# Minibinder design review: a Lachnospiraceae GNAT acetyltransferase

The target is an acetyltransferase (GNAT) family protein from Lachnospiraceae.

Target sequence: MRVVLKPVERDDITDKVMARFEQPQTTYYFITNGDEEVGVIRIVDKKDGSRKRISPIWVMSEYRNKGYARQAILEAERVYGANDWCLETILQEKGNLHLYESLGYHQTGRIDKINDRMDIVYYEKD

Starting binder: EEVEEDKKELKDFLDWVKDEFGDEGNEELDELLDFVEEELDEDMTRRDIMIYNGQLAQYTHAYTP

Computed backbone of the complex, before any changes:
């Protein structure tokens, strides 16, 4: 498995979708393994002293639980630096919590209630 | 064939987002929901589908690693 992050470019998608994507200080990537594109990851890097942020990471269902997300996050760390990251996720998605904790992320203690079924938990990596 | 399975997953995710987040007054999310719903009636590439799932996850924190 050799995961590479390929920036999403205007020619990769329709012009209409691209207009919704053009946000400052953020980059969407396709998560690739050879000729296979298995999902997307978006990195926010404001370069103002704040932490870099993963928002979101999404692996297509047929590629889940095969290590692609782990490798995508590791590759993002190789490209952007291994320190000063953050992300938020749904607390009730237990597999996601284990993934991030295995990569050195820790909960900040902030938890936002969305509804009776969902809470947002906040993670950081130093 | 694979595109049709991927579109069904996107449709299911879209419906879930509408049910859980659709009445919270977030204009950007509401516009995204309408846009993706229109796109489901069109021919979509696998890349389009990955991007739309990503954007839905971006607003809901429902990441699926």
């Amino acid at each position: 498995m050799r995961v590479v992050l390929k920036p999403v470019e205007r020619d990769d998608i329709t012009d209409k979708v691209m207009a919704r994507f053009e946000q400052p200080q953020t980059t969407y990537y396709f998560i690739t393994n050879g000729d296979e594109e298995v999902g997307v990851i978006r990195i926010v890097d404001k370069k103002d002293g704040s932490r870099k942020r993963i928002s979101p990471i999404w692996v297509m269902s047929e590629y889940r639980n095969k290590g692609y997300a782990r490798q995508a996050i590791l590759e993002a760390e190789r490209v952007y630096g291994a320190n000063d990251w953050c992300l938020e996720t749904i607390l009730q998605e237990k597999g996601n919590l284990h993934l991030y904790e295995s990569l050195g992320y820790h909960q900040t203690g902030r938890i936002d209630k969305i509804n009776d079924r969902m809470d947002i938990v906040y993670y950081e990596k130093d | 064939e694979e595109v049709e399975e991927d579109k069904k997953e996107l449709k299911d995710f879209l419906d879930w987002v509408k049910d859980e987040f659709g009445d919270e007054g977030n204009e950007e999310l509401d516009e995204l929901l309408d846009f993706v719903e229109e796109e489901l009636d069109e021919d979509m590439t696998r890349r389009d589908i990955m991007i739309y799932n990503g954007q839905l996850a971006q607003y809901t924190h429902a990441y699926t690693p």

All structures and outcomes here are computed by a predictive model of the interface, not measured.

## Helix 1, helix 3 and the tail

Mutant W16M/R47F/M50W/Y63H is a far poorer predicted binder than the starting design. Originally, binder Trp16 rests on target Met118, Arg47 forms salt bridges with target Asp12 and Glu37, Met50 lies against target Phe30 and Met60, and Tyr63 hydrogen-bonds to target Ser55. The mutant cannot be placed reliably, so there are no new contacts to explain the result.

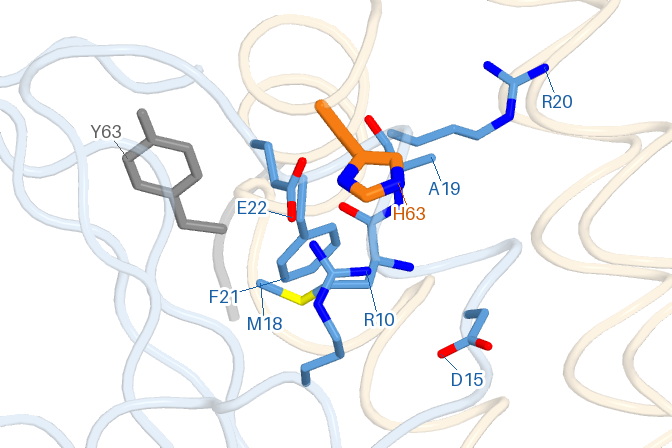
Y63H, overlaid on the earlier pose near target Arg20, Phe21 and Glu22, with the old side chain gray, the new one orange and target residues blue. Only one of the repeated predictions is pictured each time, with dashes for its possible hydrogen bonds; the text goes by what most predictions agree on, which may be fewer bonds.

D6E/E9P/E31L/E38L underperforms the starting design by a wide margin in silico. In helix 1, Pro9 gives up the bonds to target Ser61 and Arg64, although Glu6 takes over the salt bridge. In helix 2, Leu38 meets target Lys16 and Arg20, while Leu31 finds no partner. The binder shifts and its Glu20 loses target Asn115 and Arg117, possibly because proline distorts helix 1.

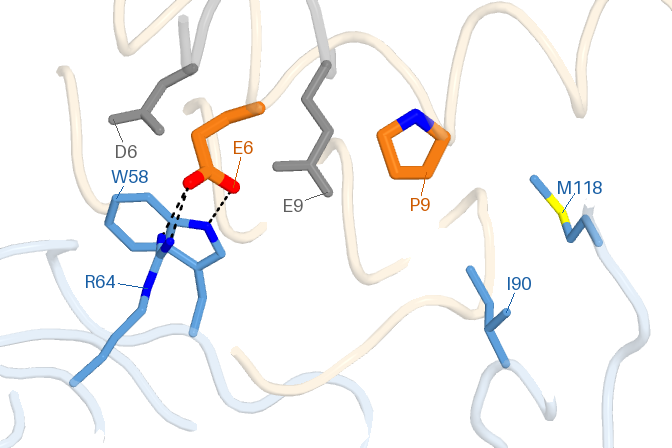
D6E/E9P near target Trp58 and Arg64, with the old binder overlaid on the new pose.

With F21A/E24D/R47L/Y63L, the binder comes out behind the starting design in the prediction. Ala21 no longer reaches target Ile114 and Met118, and Asp24 makes no lasting contact. Leu47 still lies against target Asp12 and Glu37 but cannot pair with their charges, while Leu63 loses the tyrosine's hold on the target. Any of these losses could contribute.

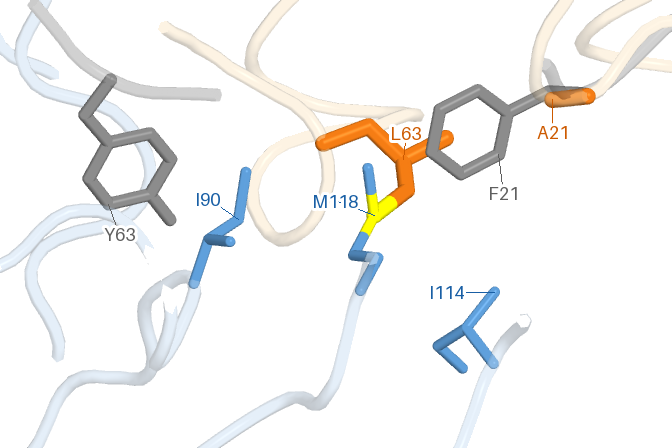
Y63L/F21A with target Ile90, Ile114 and Met118, the old binder superimposed on the new pose.

D48F, in helix 3, is disfavored by the calculation relative to the starting design. The aspartate only grazes target Ile13, whereas the phenylalanine settles on target Val17. Binder Phe35 loses its own contact with that valine, so the new ring may simply displace an existing interaction.

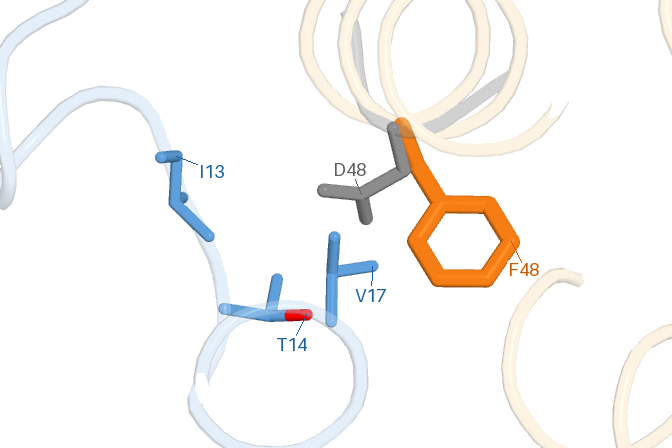
D48F beside target Ile13, Thr14 and Val17.

The prediction puts D6E/N53P/Y63P far behind the starting design. Glu6 and Pro53 keep their predecessors' contacts with target Met60 and Trp58, respectively. Pro63, however, loses the tyrosine's hydrogen bonds and merely brushes target Ile90. The binder shifts, which could reflect a loosened tail, a proline kink in helix 3, or both.

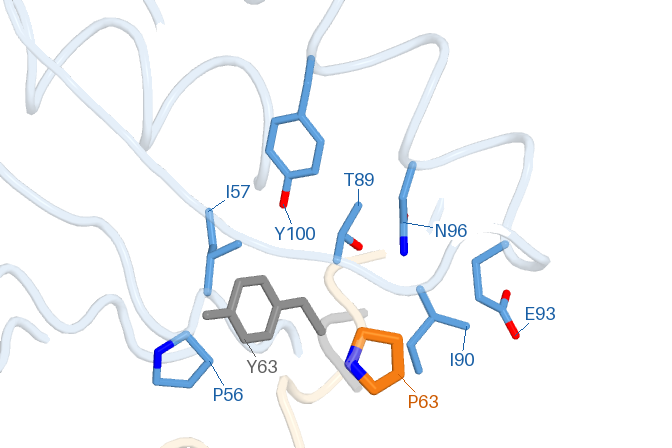
Y63P among target Pro56, Ile57, Ile90 and Asn96.

R47L/M50N/Y63A greatly underperforms the starting design in silico. Leu47 again forfeits the salt bridges to target Asp12 and Glu37, and Ala63 disengages. Asn50 hydrogen-bonds to the backbone of target Gly39, but puts a polar amide beside target Phe30 and Met60, a surface that probably prefers a nonpolar partner.

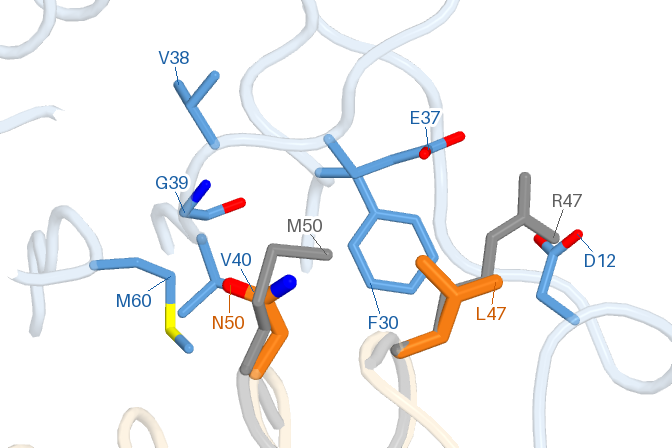
M50N/R47L with target Asp12, Phe30, Glu37, Gly39 and Met60.

Mutant E31N/D48E/I51V is about level with the starting design in the prediction. Val51 keeps target Phe21 and Phe30 but no longer reaches target Val8 or Ile13. The longer Glu48 now leans on that isoleucine, perhaps compensating, and Asn31 loses only a marginal contact with target Arg20. The starting design remains the best design so far.

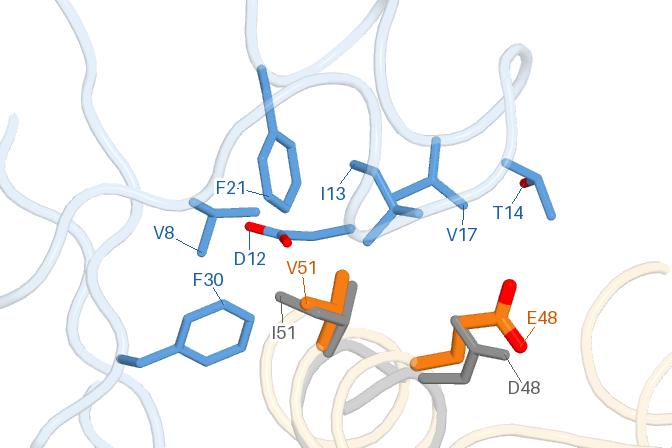
I51V/D48E near target Val8, Ile13, Phe21 and Phe30.

## The helices around target Val17 and Phe21

Q55F outperforms the starting design in silico and is carried forward. In helix 3, the glutamine touches target Phe21, whereas the phenylalanine also reaches target Val17 and Tyr28. An aromatic ring plausibly fills this hydrophobic patch better than an amide. Some tail contacts rearrange too, but the gain belongs to this one substitution.

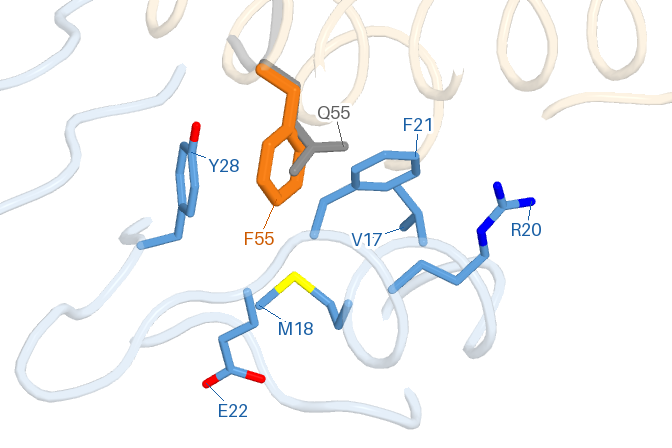
Q55F beside target Val17, Phe21 and Tyr28.

Adding L32M/F35P/E39L/R47W gives a poorer predicted binder than Q55F alone. In helix 2, Met32 draws back from target Phe21, Pro35 trades target Lys16 and Val17 for Arg20, and Leu39 loses a salt bridge to target Lys16. Trp47 hydrogen-bonds to target Glu37 but lacks the arginine's salt bridges. Lost charge pairing and a proline within a helix are both plausible causes.

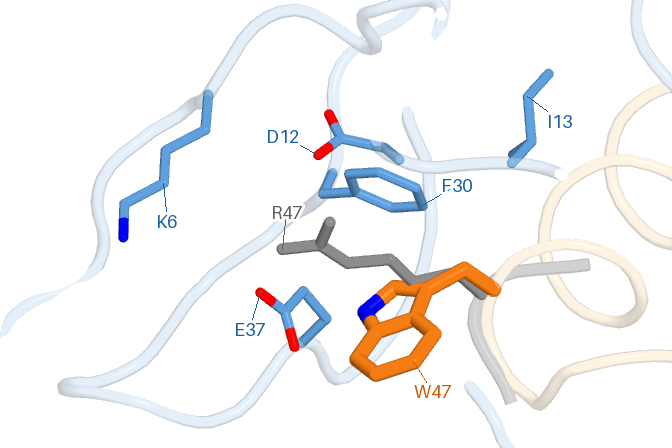
R47W with target Lys6, Asp12, Phe30 and Glu37.

## The tail along target Ile57 to Val59

The calculation favors D19K/Y63N/T64K over the Q55F design, and all three substitutions are kept. Asn63 gives up the tyrosine's hydrogen bonds to target Ile54 and Ser55, keeps those to target Glu88 and Asn96, and adds bonds to target Thr89 and the Ile57 backbone. Lys64 pairs backbone to backbone with target Ile57 and Val59 and gains a salt bridge to target Glu93. Binder position 19 stays out of contact, so the tail is the likelier source of the gain, though no substitution is isolated.

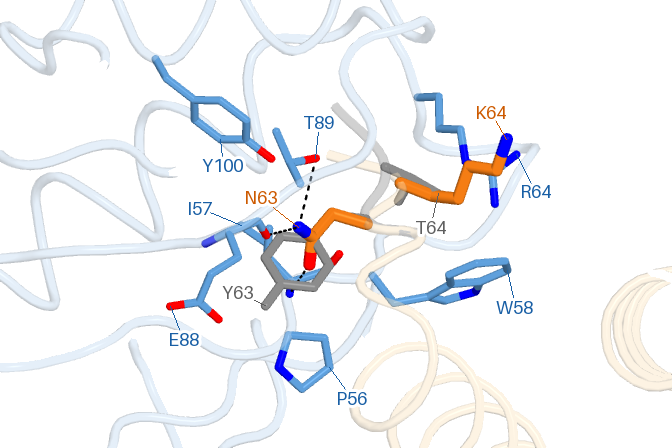
Y63N/T64K among target Ile57, Trp58, Arg64, Glu88 and Thr89.

## Helix 3 near target Tyr28 and Arg42

N53D/G54E/Q58K comes out far behind the best design so far in the prediction. Asp53 adds a hydrogen bond to target Trp58, and Glu54 inserts a charged side chain among target Tyr28, Val40 and Pro56, where glycine has none. Lys58 loses the glutamine's hydrogen bond to target Tyr28 and sits near the positive target Arg42. Crowding, charge burial and repulsion may all contribute.

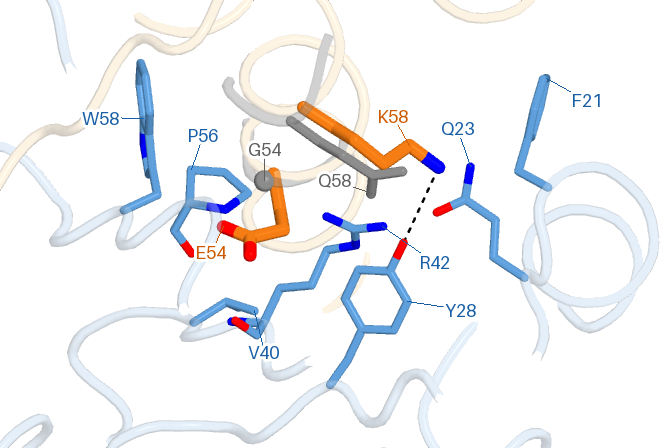
Q58K/G54E near target Tyr28, Val40, Arg42 and Pro56.

## Helices 1 and 2, the tail and the patch around target Met60

F13L/E20I/N63Y/K64H is a much poorer predicted binder than the best design so far. Leu13 still meets target Trp58, but Ile20 loses the hydrogen bond to target Asn115 and the salt bridge to target Arg117. In the tail, Tyr63 lacks the asparagine's side-chain hydrogen bonds, and His64 drops the salt bridge to target Glu93. Polar anchoring thus appears weaker in both regions.

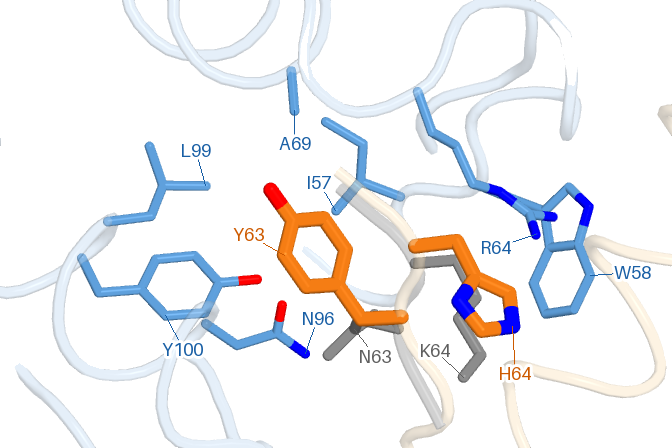
N63Y/K64H with target Ile57, Trp58, Arg64 and Asn96.

For F35E/M50I/H61G, the calculation shows little change from the best design so far, and the substitutions are not kept. Glu35 forms a salt bridge with target Arg20 as binder Glu31 loses its own. Ile50 preserves the methionine's contacts and adds target Val40, while Gly61 largely lets go of target Glu88 and Ile120. Gains and losses may cancel.

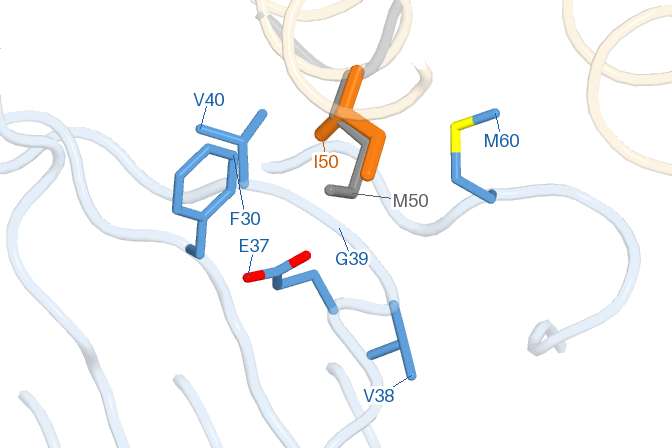
M50I against target Phe30, Glu37, Val40 and Met60.

E31D/F35E/A62T/P65V comes out ahead in the prediction and becomes the best design so far. Glu35 takes over the salt bridge to target Arg20, which Asp31 now meets through its backbone. Thr62 makes fuller contact with target Trp58 than the alanine does. Val65 keeps target Asn96 and Leu99, adds target Ala69 and pairs with the backbone of target Asn65. Because F35E also appears in the preceding, neutral mutant, the tail may matter more, but the effects cannot be separated.

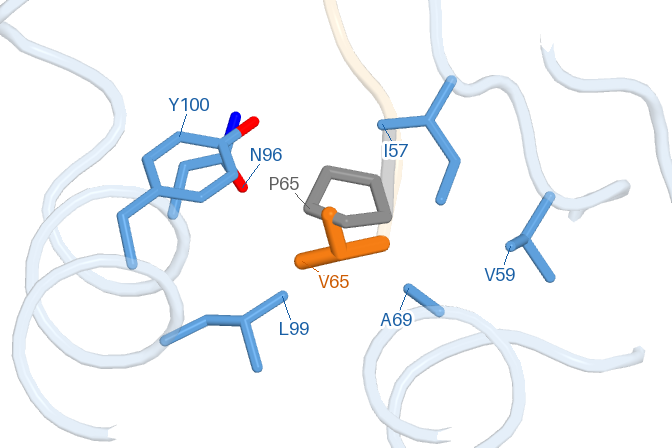
P65V beside target Ala69, Asn96 and Leu99.

In silico, E1M/E20D/N53L roughly matches the best design so far and is not carried forward. Binder position 1 stays clear of the target. The shorter Asp20 retains target Arg117 and Met118 but loses the hydrogen bond to target Asn115, suggesting that this bond is dispensable or compensated. Leu53 keeps target Trp58 and adds target Met60.

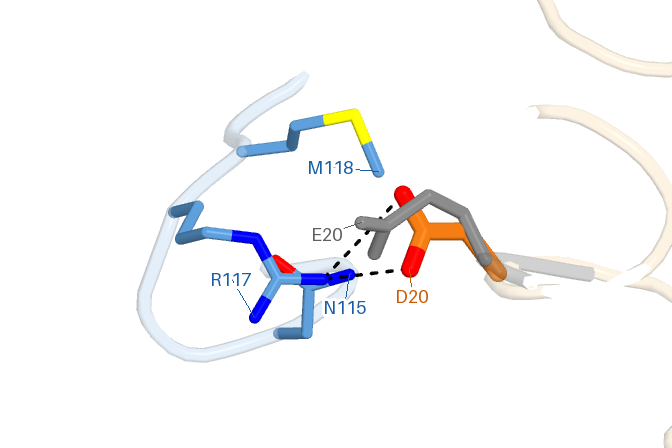
E20D with target Asn115, Arg117 and Met118.

Against the best design so far, E35Q/M50H/I51M/G54H is strongly disfavored by the calculation. Gln35 exchanges the salt bridge to target Arg20 for a hydrogen bond, and both His50 and Met51 lose target Phe30. His54 wedges among target Tyr28, Val40, Arg42 and Pro56, and the backbone hydrogen bonds from binder positions 54 and 55 to that tyrosine disappear. The added bulk may keep helix 3 from seating closely.

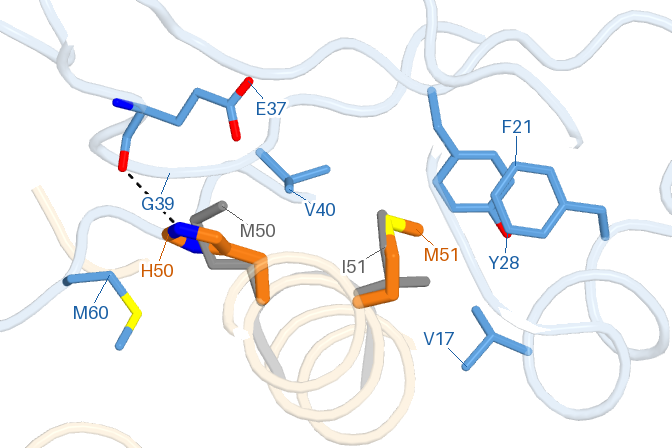
I51M/M50H among target Val17, Phe21, Tyr28, Val40 and Met60.

## The whole interface

The best design overall carries D19K/E31D/F35E/Q55F/A62T/Y63N/T64K/P65V. It is a far better predicted binder than the starting design, and its interface is modelled with confidence.

Final sequence: EEVEEDKKELKDFLDWVKKEFGDEGNEELDDLLDEVEEELDEDMTRRDIMIYNGFLAQYTHTNKV

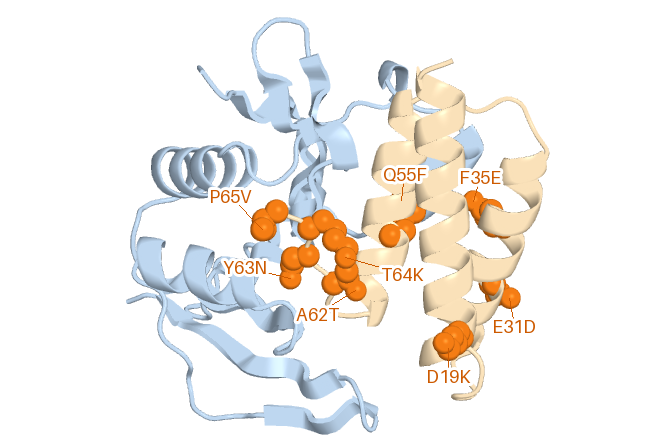
The final complex, with the target pale blue, the binder pale orange and side chains that differ from the start as orange spheres.

The predictions favor a nonpolar face on helix 3, with binder Met50, Ile51 and Phe55 covering target Val17, Phe21, Tyr28, Phe30 and Met60. Phenylalanine at 55 is the only gain shown in isolation, while isoleucine at 50 and valine at 51 appear tolerated. Nearby, the calculation seems to prefer glycine at 54, a neutral glutamine at 58, and arginine at 47 to pair with target Asp12 and Glu37.

The favored tail pairs with the backbone of target Ile57 and Val59, with a compact hydrogen-bonding residue at 63, a positive charge at 64 for target Glu93, and a small hydrophobic residue at 65. Helix 1 offers aromatic side chains at 13, 16 and 21 to target Trp58 and Met118, and an acid at 20 to target Arg117. Acids at 35 and 39 in helix 2 complement target Arg20 and Lys16.

The predictions argue against phenylalanine at 48. From combined mutants only, they also argue against prolines within helices, polar or aromatic residues at 50, bulky residues at 54, a positive charge beside target Arg42, loss of binder Arg47, and substitutions that strip position 63 of its hydrogen bonds.